Client: The target is an HhH-GPD domain-containing protein from Phycisphaerae.

Target sequence: MKNSKEHAQRLQKLYRALKRVHPKVEKVSYDDPIEALIHGIVSERLSEVATQRAMKGFRETFVDWNDLRVSRVEEIVEVLHEDTAASRATAFALTTALRAVFDEYHVLSLQTLKKVGKRPAKQALEHLDGMDAYVVGYCMLTSLQGHAIPLTGQMADYLKQHEVVDPVADESDIEGFLTRQIAAKNAYEFYELLRRESESPKVAKKKAPRKKAKTANVVKAKK

Starting minibinder: MYEELYEELRELYEELRDPEDREQAKDYIQYAVAAARGQASPGSERLLRKLVRRAREAVRRRR

Computed backbone of the complex, before any changes:
Amino acid sequence: MKNSKEHAQRLQKLYRALKRVHPKVEKVSYDDPIEALIHGIVSERLSEVATQRAMKGFRETFVDWNDLRVSRVEEIVEVLHEDTAASRATAFALTTALRAVFDEYHVLSLQTLKKVGKRPAKQALEHLDGMDAYVVGYCMLTSLQGHAIPLTGQMADYLKQHEVVDPVADESDIEGFLTRQIAAKNAYEFYELLRRESESPKVAKKKAPRKKAKTANVVKAKK
Amino acid sequence: MYEELYEELRELYEELRDPEDREQAKDYIQYAVAAARGQASPGSERLLRKLVRRAREAVRRRR
């Protein structure tokens, strides 16, 4: 992803606008990174509302996270209250990742990663089955004091649509751009604000398409 | 107690034929090992008894 001065200015303008439009963000932190891993897997494919419902349902249904680990995909989908491709992928990713953690550490906890430094912790997460860049980033951001801004597909699409980033940039380039421009202390706030904005229902989806598409949308954010 | 549940799961595993059931039983066995080594949670016994029951049911269906 290019770090053009123009893109950096649009990003800063967006961030200020998001802070004005959305409620204050309370920073989320998980003591055991296993909580971040589970939340990350669910939140990658499901909306924020569906994620909160799922986490509550898991806590009400399962004895502990080992119960979730050994559950069948169908049982997990039932707790998610939806039987969709996204919910089935989520269930499969959960069992895959939790099995990998248990196989590696022989306990369903990632507390040991808090003691090895950020780079080794990130590498350990990256080597687990069922992990991808979003989930690793979410764990680093919310429980391992790392600098990351994990992106869902909707978040990346939002940035492209609003010309904050190049429309052909890949997600790795976008994440690199964001972490260079947004200080670590602000990373969670920006992540949460962007996620909320990217998921907002919009009457603006009914705007007539413009024929001259390539540079289409002015970033909505103002001042 | 966890050792007894572990031994029962191992016996049931040897009787299972379906690959998916066998993979699931391996997960149950791994959990029992961790619990026996002192890594149990307050719900560990109840969960393990549930898993044993499910494995017994799977064996009955395949006979």

Consultant: All structures and binding outcomes here are computational predictions, not experimental measurements.

Client: The first candidate puts Gln24Phe/Tyr31Glu into the binder's second helix. What happens?

Consultant: The starting design has no reliable placement on the target, so neither old residue has known partners. The candidate is predicted to bind worse. It cannot be placed either, leaving no contacts to explain why. The starting design remains the incumbent, our best so far.

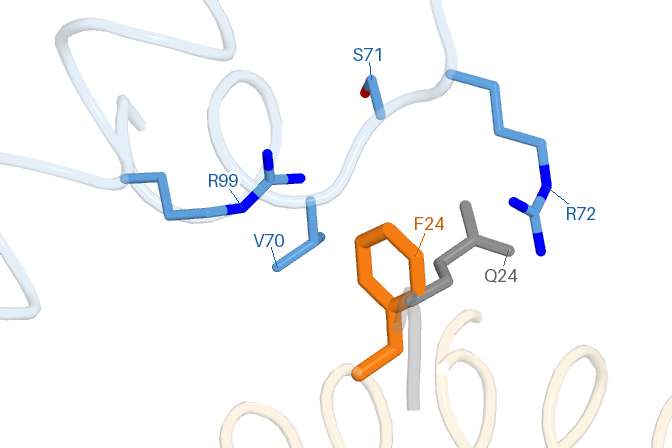
Gln24Phe near target Val70, Ser71, Arg72 and Arg99, with the old side chain gray, the new one orange and target residues blue. Only one of the repeated predictions is pictured each time, with dashes for its possible hydrogen bonds; some don't hold up in repeat predictions, and the text doesn't count them.

Client: What about Gln39Asn/Ser41Thr/Gly43Ala, in the binder's loop and third helix?

Consultant: Again, the old contacts are unknown. This candidate is predicted to bind better and becomes the incumbent. Asn39 grazes target Val107, Ala43 brushes target Val63 and Asp64, and Thr41 has no consistent partner. Alanine may steady the helix better than glycine, but the substitutions' effects cannot be separated.

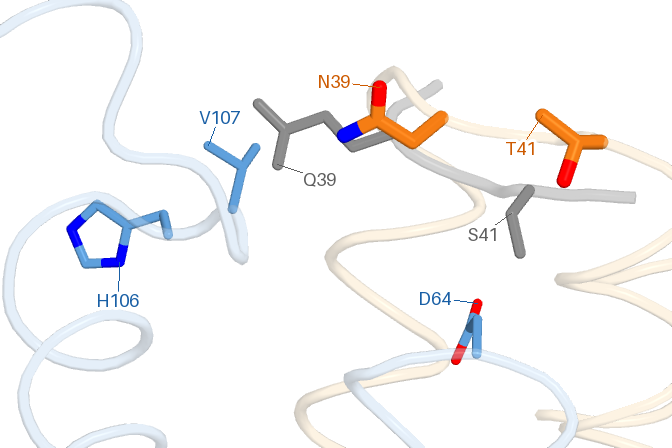
Gln39Asn/Ser41Thr near target Asp64, His106 and Val107.

Client: And Tyr31Trp/Arg46Gln/Leu51Trp on that background?

Consultant: Binder Tyr31 rests against target Asn66, while in the third helix Arg46 skims target Val63 and Leu51 meets target Val70. The candidate is predicted to bind worse. Its placement becomes uncertain, perhaps because the bulky tryptophans crowd the interface.

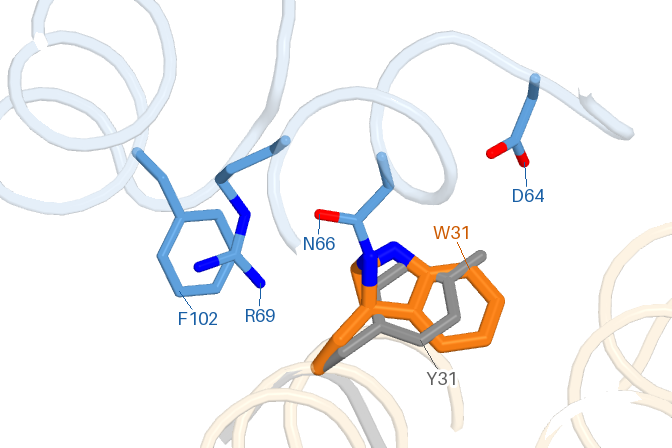
Tyr31Trp near target Asp64, Asn66, Arg69 and Phe102.

Client: How do the charge reversals Glu15Arg/Arg62Glu fare?

Consultant: The old residues, in the first and third helices, make no lasting target contact. The candidate is predicted to bind better, and both substitutions are carried forward. Neither new residue engages the target, although binder Tyr31 gains packing against target Phe102. Any link is indirect, and the contacts do not explain it.

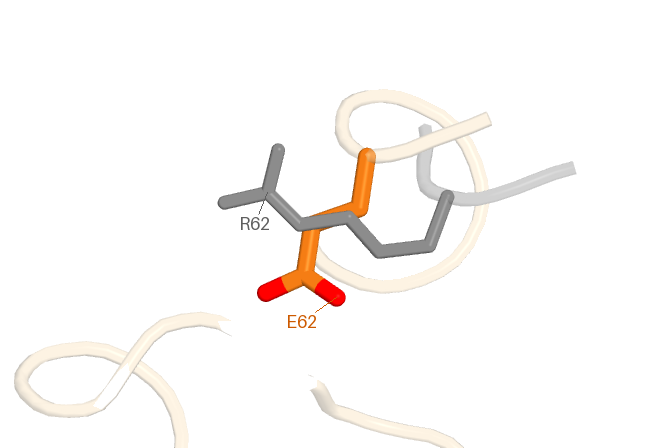
Arg62Glu, with no target residue near enough to draw.

Client: What does Asp27Val/Arg46Asn do?

Consultant: Asp27, in the binder's second helix, lies against target Val70 and forms a salt bridge with target Arg99. Binder Arg46 leans on target Val63. This candidate is predicted to bind far worse and has no dependable placement. Valine cannot pair with arginine's charge, a plausible cost, though shortening residue 46 may also matter.

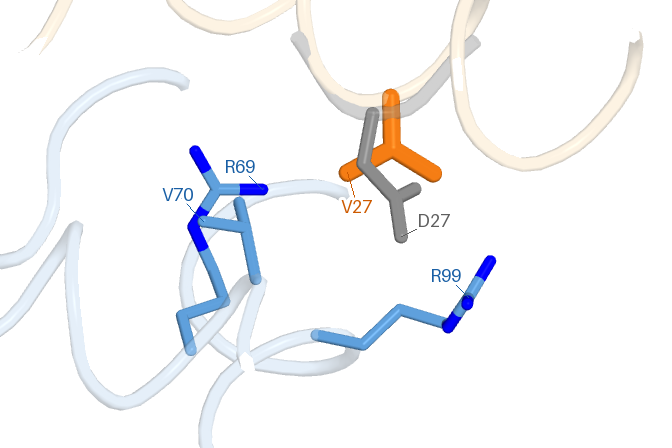
Asp27Val near target Arg69, Val70 and Arg99.

Client: And Gln30Trp/Tyr31Asp, further along the second helix?

Consultant: Gln30 touches target Phe102 and hydrogen-bonds to target Asp103, while Tyr31 spans target Asn66 and Phe102. The pair is predicted to bind far worse. No clear arrangement emerges. Aspartate probably makes a poor replacement for a ring beside phenylalanine, and tryptophan may be too large.

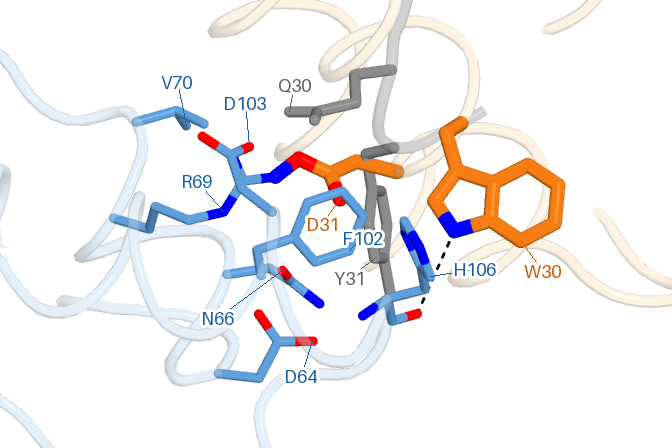
Gln30Trp/Tyr31Asp near target Asn66, Phe102 and Asp103.

Client: How about Tyr28Trp/Asn39Arg/Leu47Arg?

Consultant: Tyr28 in the second helix covers target Val70, and Asn39 sits against target Val107. Leu47 in the third helix nestles among target Val63, Asn66 and Asp67. The candidate is predicted to bind far worse, with no trustworthy placement. Every replacement is larger, so crowding is a reasonable guess.

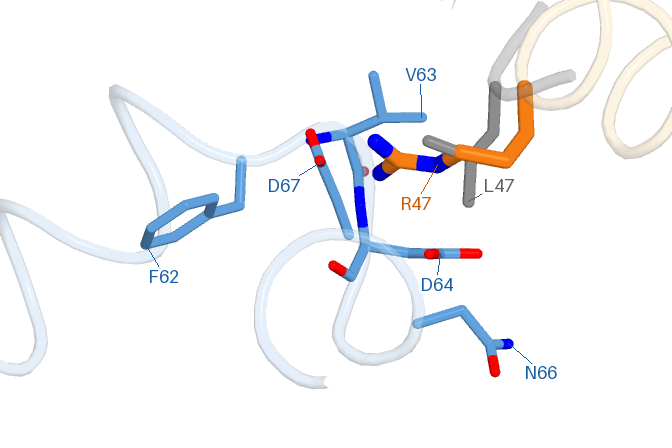
Leu47Arg overlaid on the incumbent's pose, near target Val63, Asn66 and Asp67.

Client: What if the combination is Glu20Asp/Asn39Ser/Leu47Arg?

Consultant: Glu20, in the second helix, forms a salt bridge with target Arg72, and binder Asn39 and Leu47 pack as just described. This one is predicted to bind worse. The binder shifts, with its Arg47 forming salt bridges to target Asp67 and Glu75 and a hydrogen bond to target Ser71. Binder Asp27 and Tyr31 find new partners too, but Asp20 and Ser39 are disengaged, and binder Asp21 and Gln24 release target Arg72. The gains apparently fail to repay the losses.

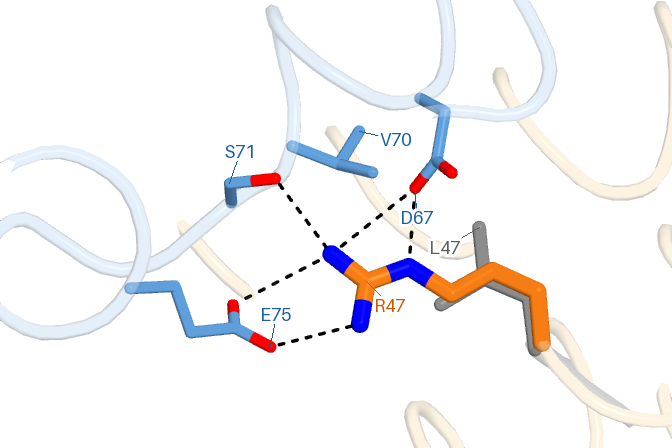
Leu47Arg near target Asp67, Ser71 and Glu75, with the old binder overlaid on the new pose.

Client: What comes of Gln30Val/Ala43Asn?

Consultant: Gln30 contacts target Phe102 and Asp103, while Ala43 only just reaches target Val63 and Asp64. The candidate is predicted to bind far better and takes over as incumbent. Val30 gives up the hydrogen bond but stays against target Phe102. Asn43 settles against target Val63 and hydrogen-bonds to target Asp64. A compact hydrophobic group suits the ring, and an amide donor suits the acid, so either substitution or both could be responsible.

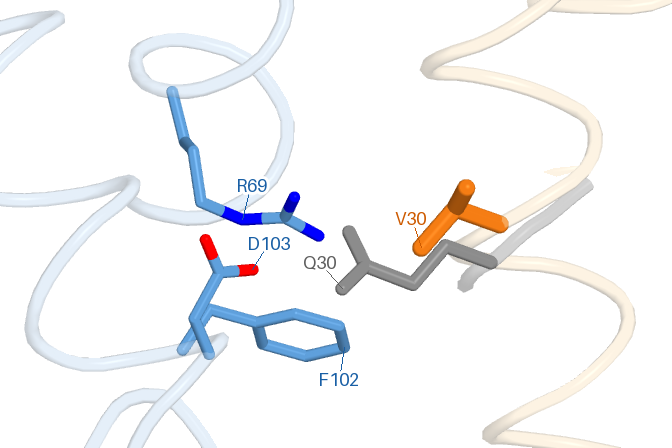
Gln30Val near target Arg69, Phe102 and Asp103.

Client: How does Glu20Arg/Tyr31Phe/Leu51Met compare with that?

Consultant: Glu20 pairs with target Arg72, Tyr31 contacts target Asn66 and Phe102, and Leu51 meets target Val70. The candidate is predicted to bind worse. Phe31 and Met51 keep those partners. Arg20 bridges to target Glu74 but brings positive charge beside target Arg72, which loses its hydrogen bond to binder Gln24. Repulsion is a likely contributor.

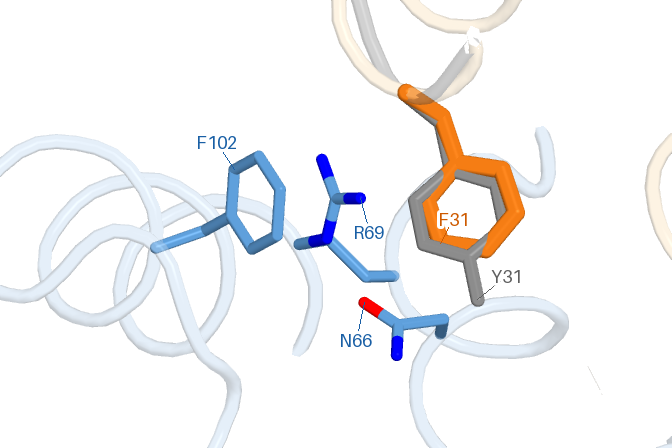
Tyr31Phe near target Asn66, Arg69 and Phe102.

Client: And Tyr28Trp/Val33Arg, both in the second helix?

Consultant: Tyr28 rests on target Val70, whereas Val33 has no regular partner. This design is predicted to bind far worse. Trp28 keeps the contact and Arg33 adds none, but binder Ala34 and Asn39 lose target Phe102 and Val107, respectively. The larger side chains may disturb how the helix sits.

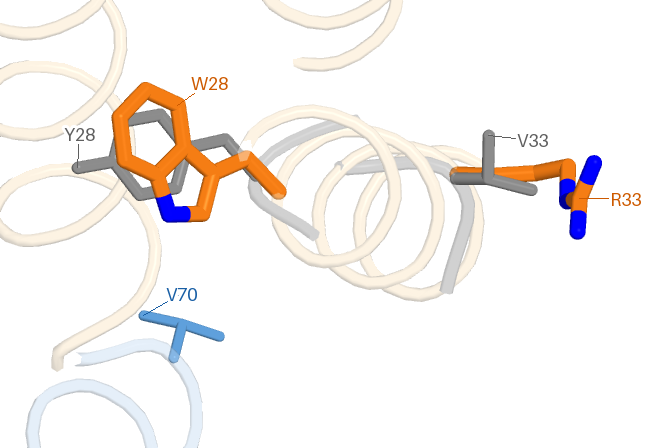
Tyr28Trp/Val33Arg with target Val70.

Client: What about Tyr28Phe/Leu47Val?

Consultant: Tyr28 touches target Val70, and Leu47 reaches target Val63, Asn66 and Asp67. Together, these yield a candidate that is predicted to bind far worse. Phe28 retains its partner, but Val47 misses target Asn66, and binder Asp27 comes off target Val70. Valine may be too short, though the missing tyrosine hydroxyl could also count.

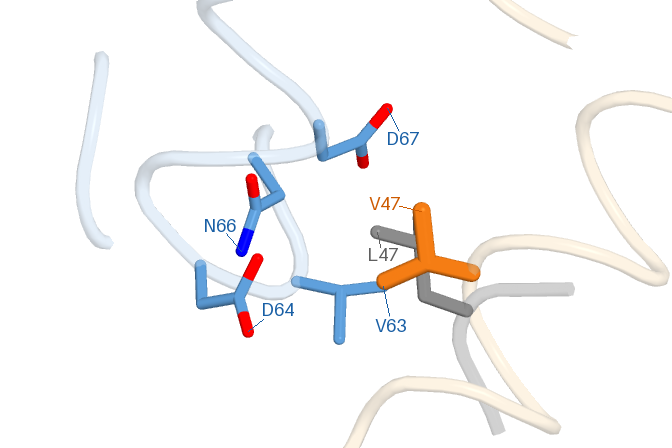
Leu47Val near target Val63, Asp64, Asn66 and Asp67.

Client: And Asp27Glu/Leu47Ile?

Consultant: Asp27 engages target Val70 and Arg99, and Leu47 fills its usual site. The candidate is predicted to bind far worse, and its position cannot be resolved. Charge and hydrophobicity are preserved, which suggests that length or branching matters at one or both positions.

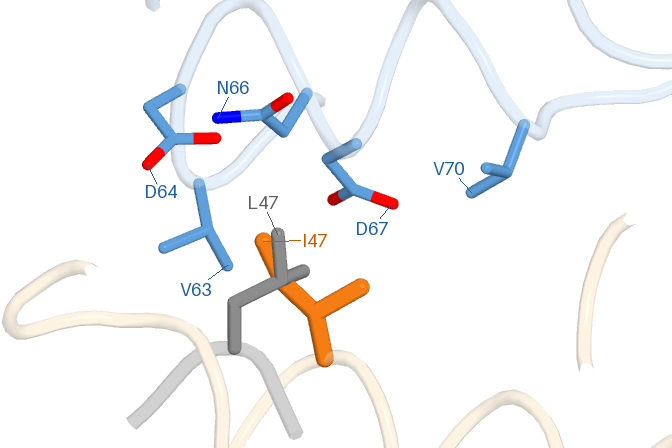
Leu47Ile near target Val63, Asn66, Asp67 and Val70.

Client: What happens with Leu47Phe/Lys50Glu in the third helix?

Consultant: Both old residues lie against target Asp67, with Lys50 also forming a salt bridge to it. This candidate is predicted to bind worse. Phe47 keeps target Asn66 and Asp67 but loses Val63, and Glu50 disengages. Binder Arg54 switches from target Glu75 to Asp67, binder Asn43 loses its hydrogen bond, and binder Leu51 leaves target Val70. Extra bulk and an acid facing an acid may both contribute.

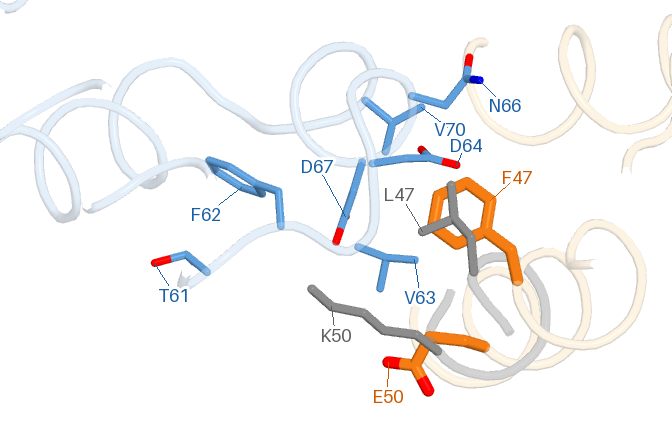
Leu47Phe/Lys50Glu near target Val63, Asn66 and Asp67.

Client: How does Ala34Tyr/Asn43Tyr turn out?

Consultant: Ala34, in the second helix, abuts target Phe102, and Asn43 engages target Val63 and Asp64. The design is predicted to bind far worse. Tyr34 reaches target Phe102 and Val107, but binder Tyr31 and Asn39 lose those respective partners. Tyr43 keeps target Val63 without the hydrogen bond to Asp64. Although binder Lys50 gains a hydrogen bond to the backbone of target Thr61, the rings seem to displace more useful interactions.

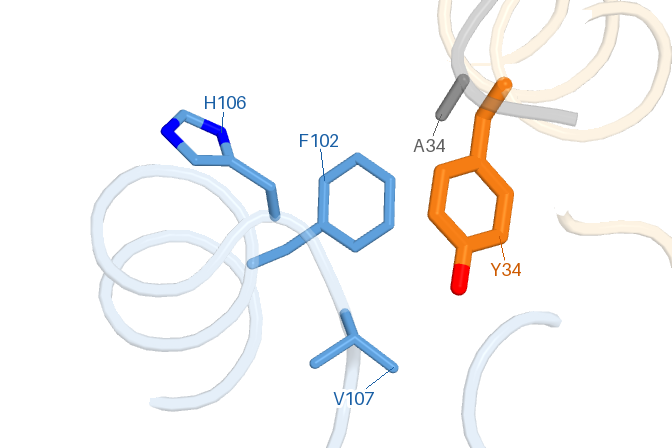
Ala34Tyr near target Phe102, His106 and Val107.

Client: What about restoring starting residues with Arg15Glu/Asn43Gly?

Consultant: Arg15 has no stable partner, while Asn43 holds target Val63 and Asp64. The candidate is predicted to bind far worse and lacks a credible placement. Glycine removes the amide and may loosen the helix, but the charge reversal could share the blame.

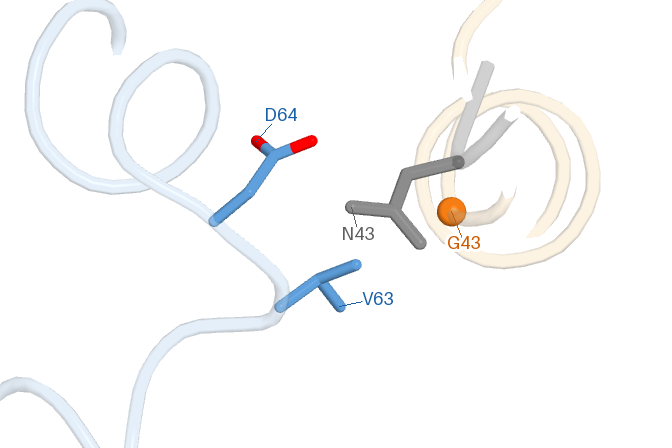
Asn43Gly near target Val63 and Asp64.

Client: And Ala34Pro/Leu47Phe/Arg54Phe?

Consultant: Ala34 touches target Phe102, Leu47 occupies the site beside target Val63, and Arg54 in the third helix pairs with target Glu75. This combination is predicted to bind far worse. No reliable complex emerges. Proline tends to disrupt helices, Phe47 adds bulk, and Phe54 cannot form a salt bridge, so several causes are possible.

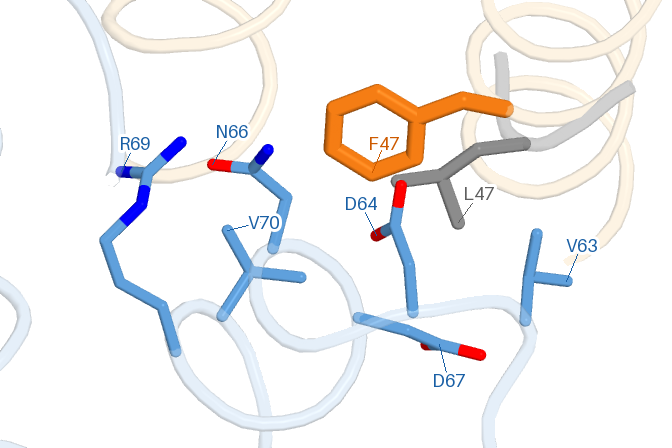
Leu47Phe overlaid on the incumbent's pose, near target Val63, Asn66 and Asp67.

Client: What does Thr41Leu/Asn43Asp/Leu47Gln give?

Consultant: Thr41 lightly brushes target Asp64, Asn43 hydrogen-bonds to it, and Leu47 packs alongside. The candidate is predicted to bind far worse, again without a dependable placement. Asp43 might repel target Asp64, while Gln47 would put a polar group where a hydrophobic one fits.

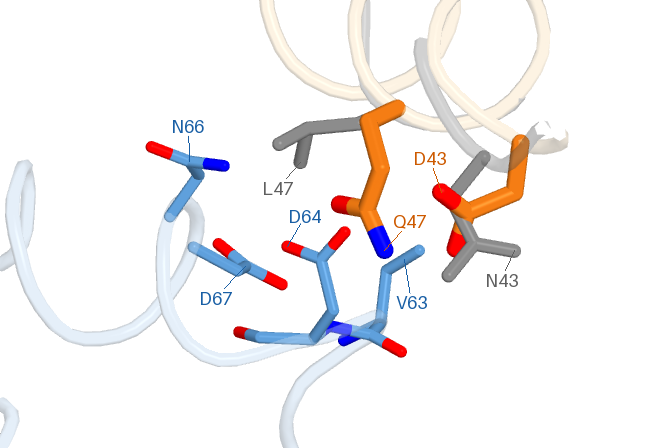
Asn43Asp/Leu47Gln overlaid on the incumbent's pose, near target Val63, Asp64, Asn66 and Asp67.

Client: Which design is best overall?

Consultant: The incumbent carrying Glu15Arg/Gln30Val/Gln39Asn/Ser41Thr/Gly43Asn/Arg62Glu. It is predicted to bind far better than the start, with a confidently modelled interface.

Final sequence: MYEELYEELRELYERLRDPEDREQAKDYIVYAVAAARGNATPNSERLLRKLVRRAREAVRRER

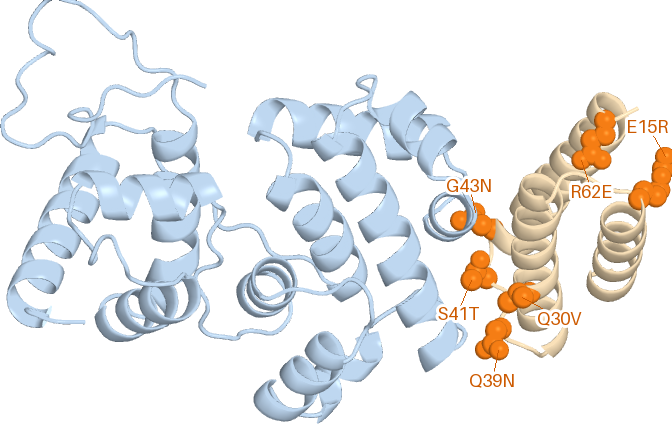
The final complex, with the target pale blue, the binder pale orange and side chains that differ from the start as orange spheres.

Client: So what does this target want from a binder?

Consultant: The predictions favor close packing from the binder's second and third helices, bordered by matching charges. Binder Asp27, Tyr28 and Leu51 surround target Val70. Target Phe102 takes a compact hydrophobic residue at binder position 30, an aromatic at 31 and a small one at 34, while binder Asn39 meets target Val107. Leucine at 47 suits target Val63, Asn66 and Asp67, and a neutral hydrogen-bond donor at 43 suits target Asp64.

Around that core, they favor acids at binder positions 20 and 21 facing target Arg72, and at 27 facing target Arg99. Basic residues at 50 and 54 match target Asp67 and Glu75. Binder Gln24 hydrogen-bonds to target Arg72, Glu75 and the Val70 backbone.

Because substitutions come in groups, these individual preferences are inferences. Still, the predictions argue against reversing paired charges, enlarging packed residues, or putting glycine or proline into the contacting helices. They also favor leaving binder Leu47 alone, since every candidate replacing it is predicted to bind worse, even with a similar side chain.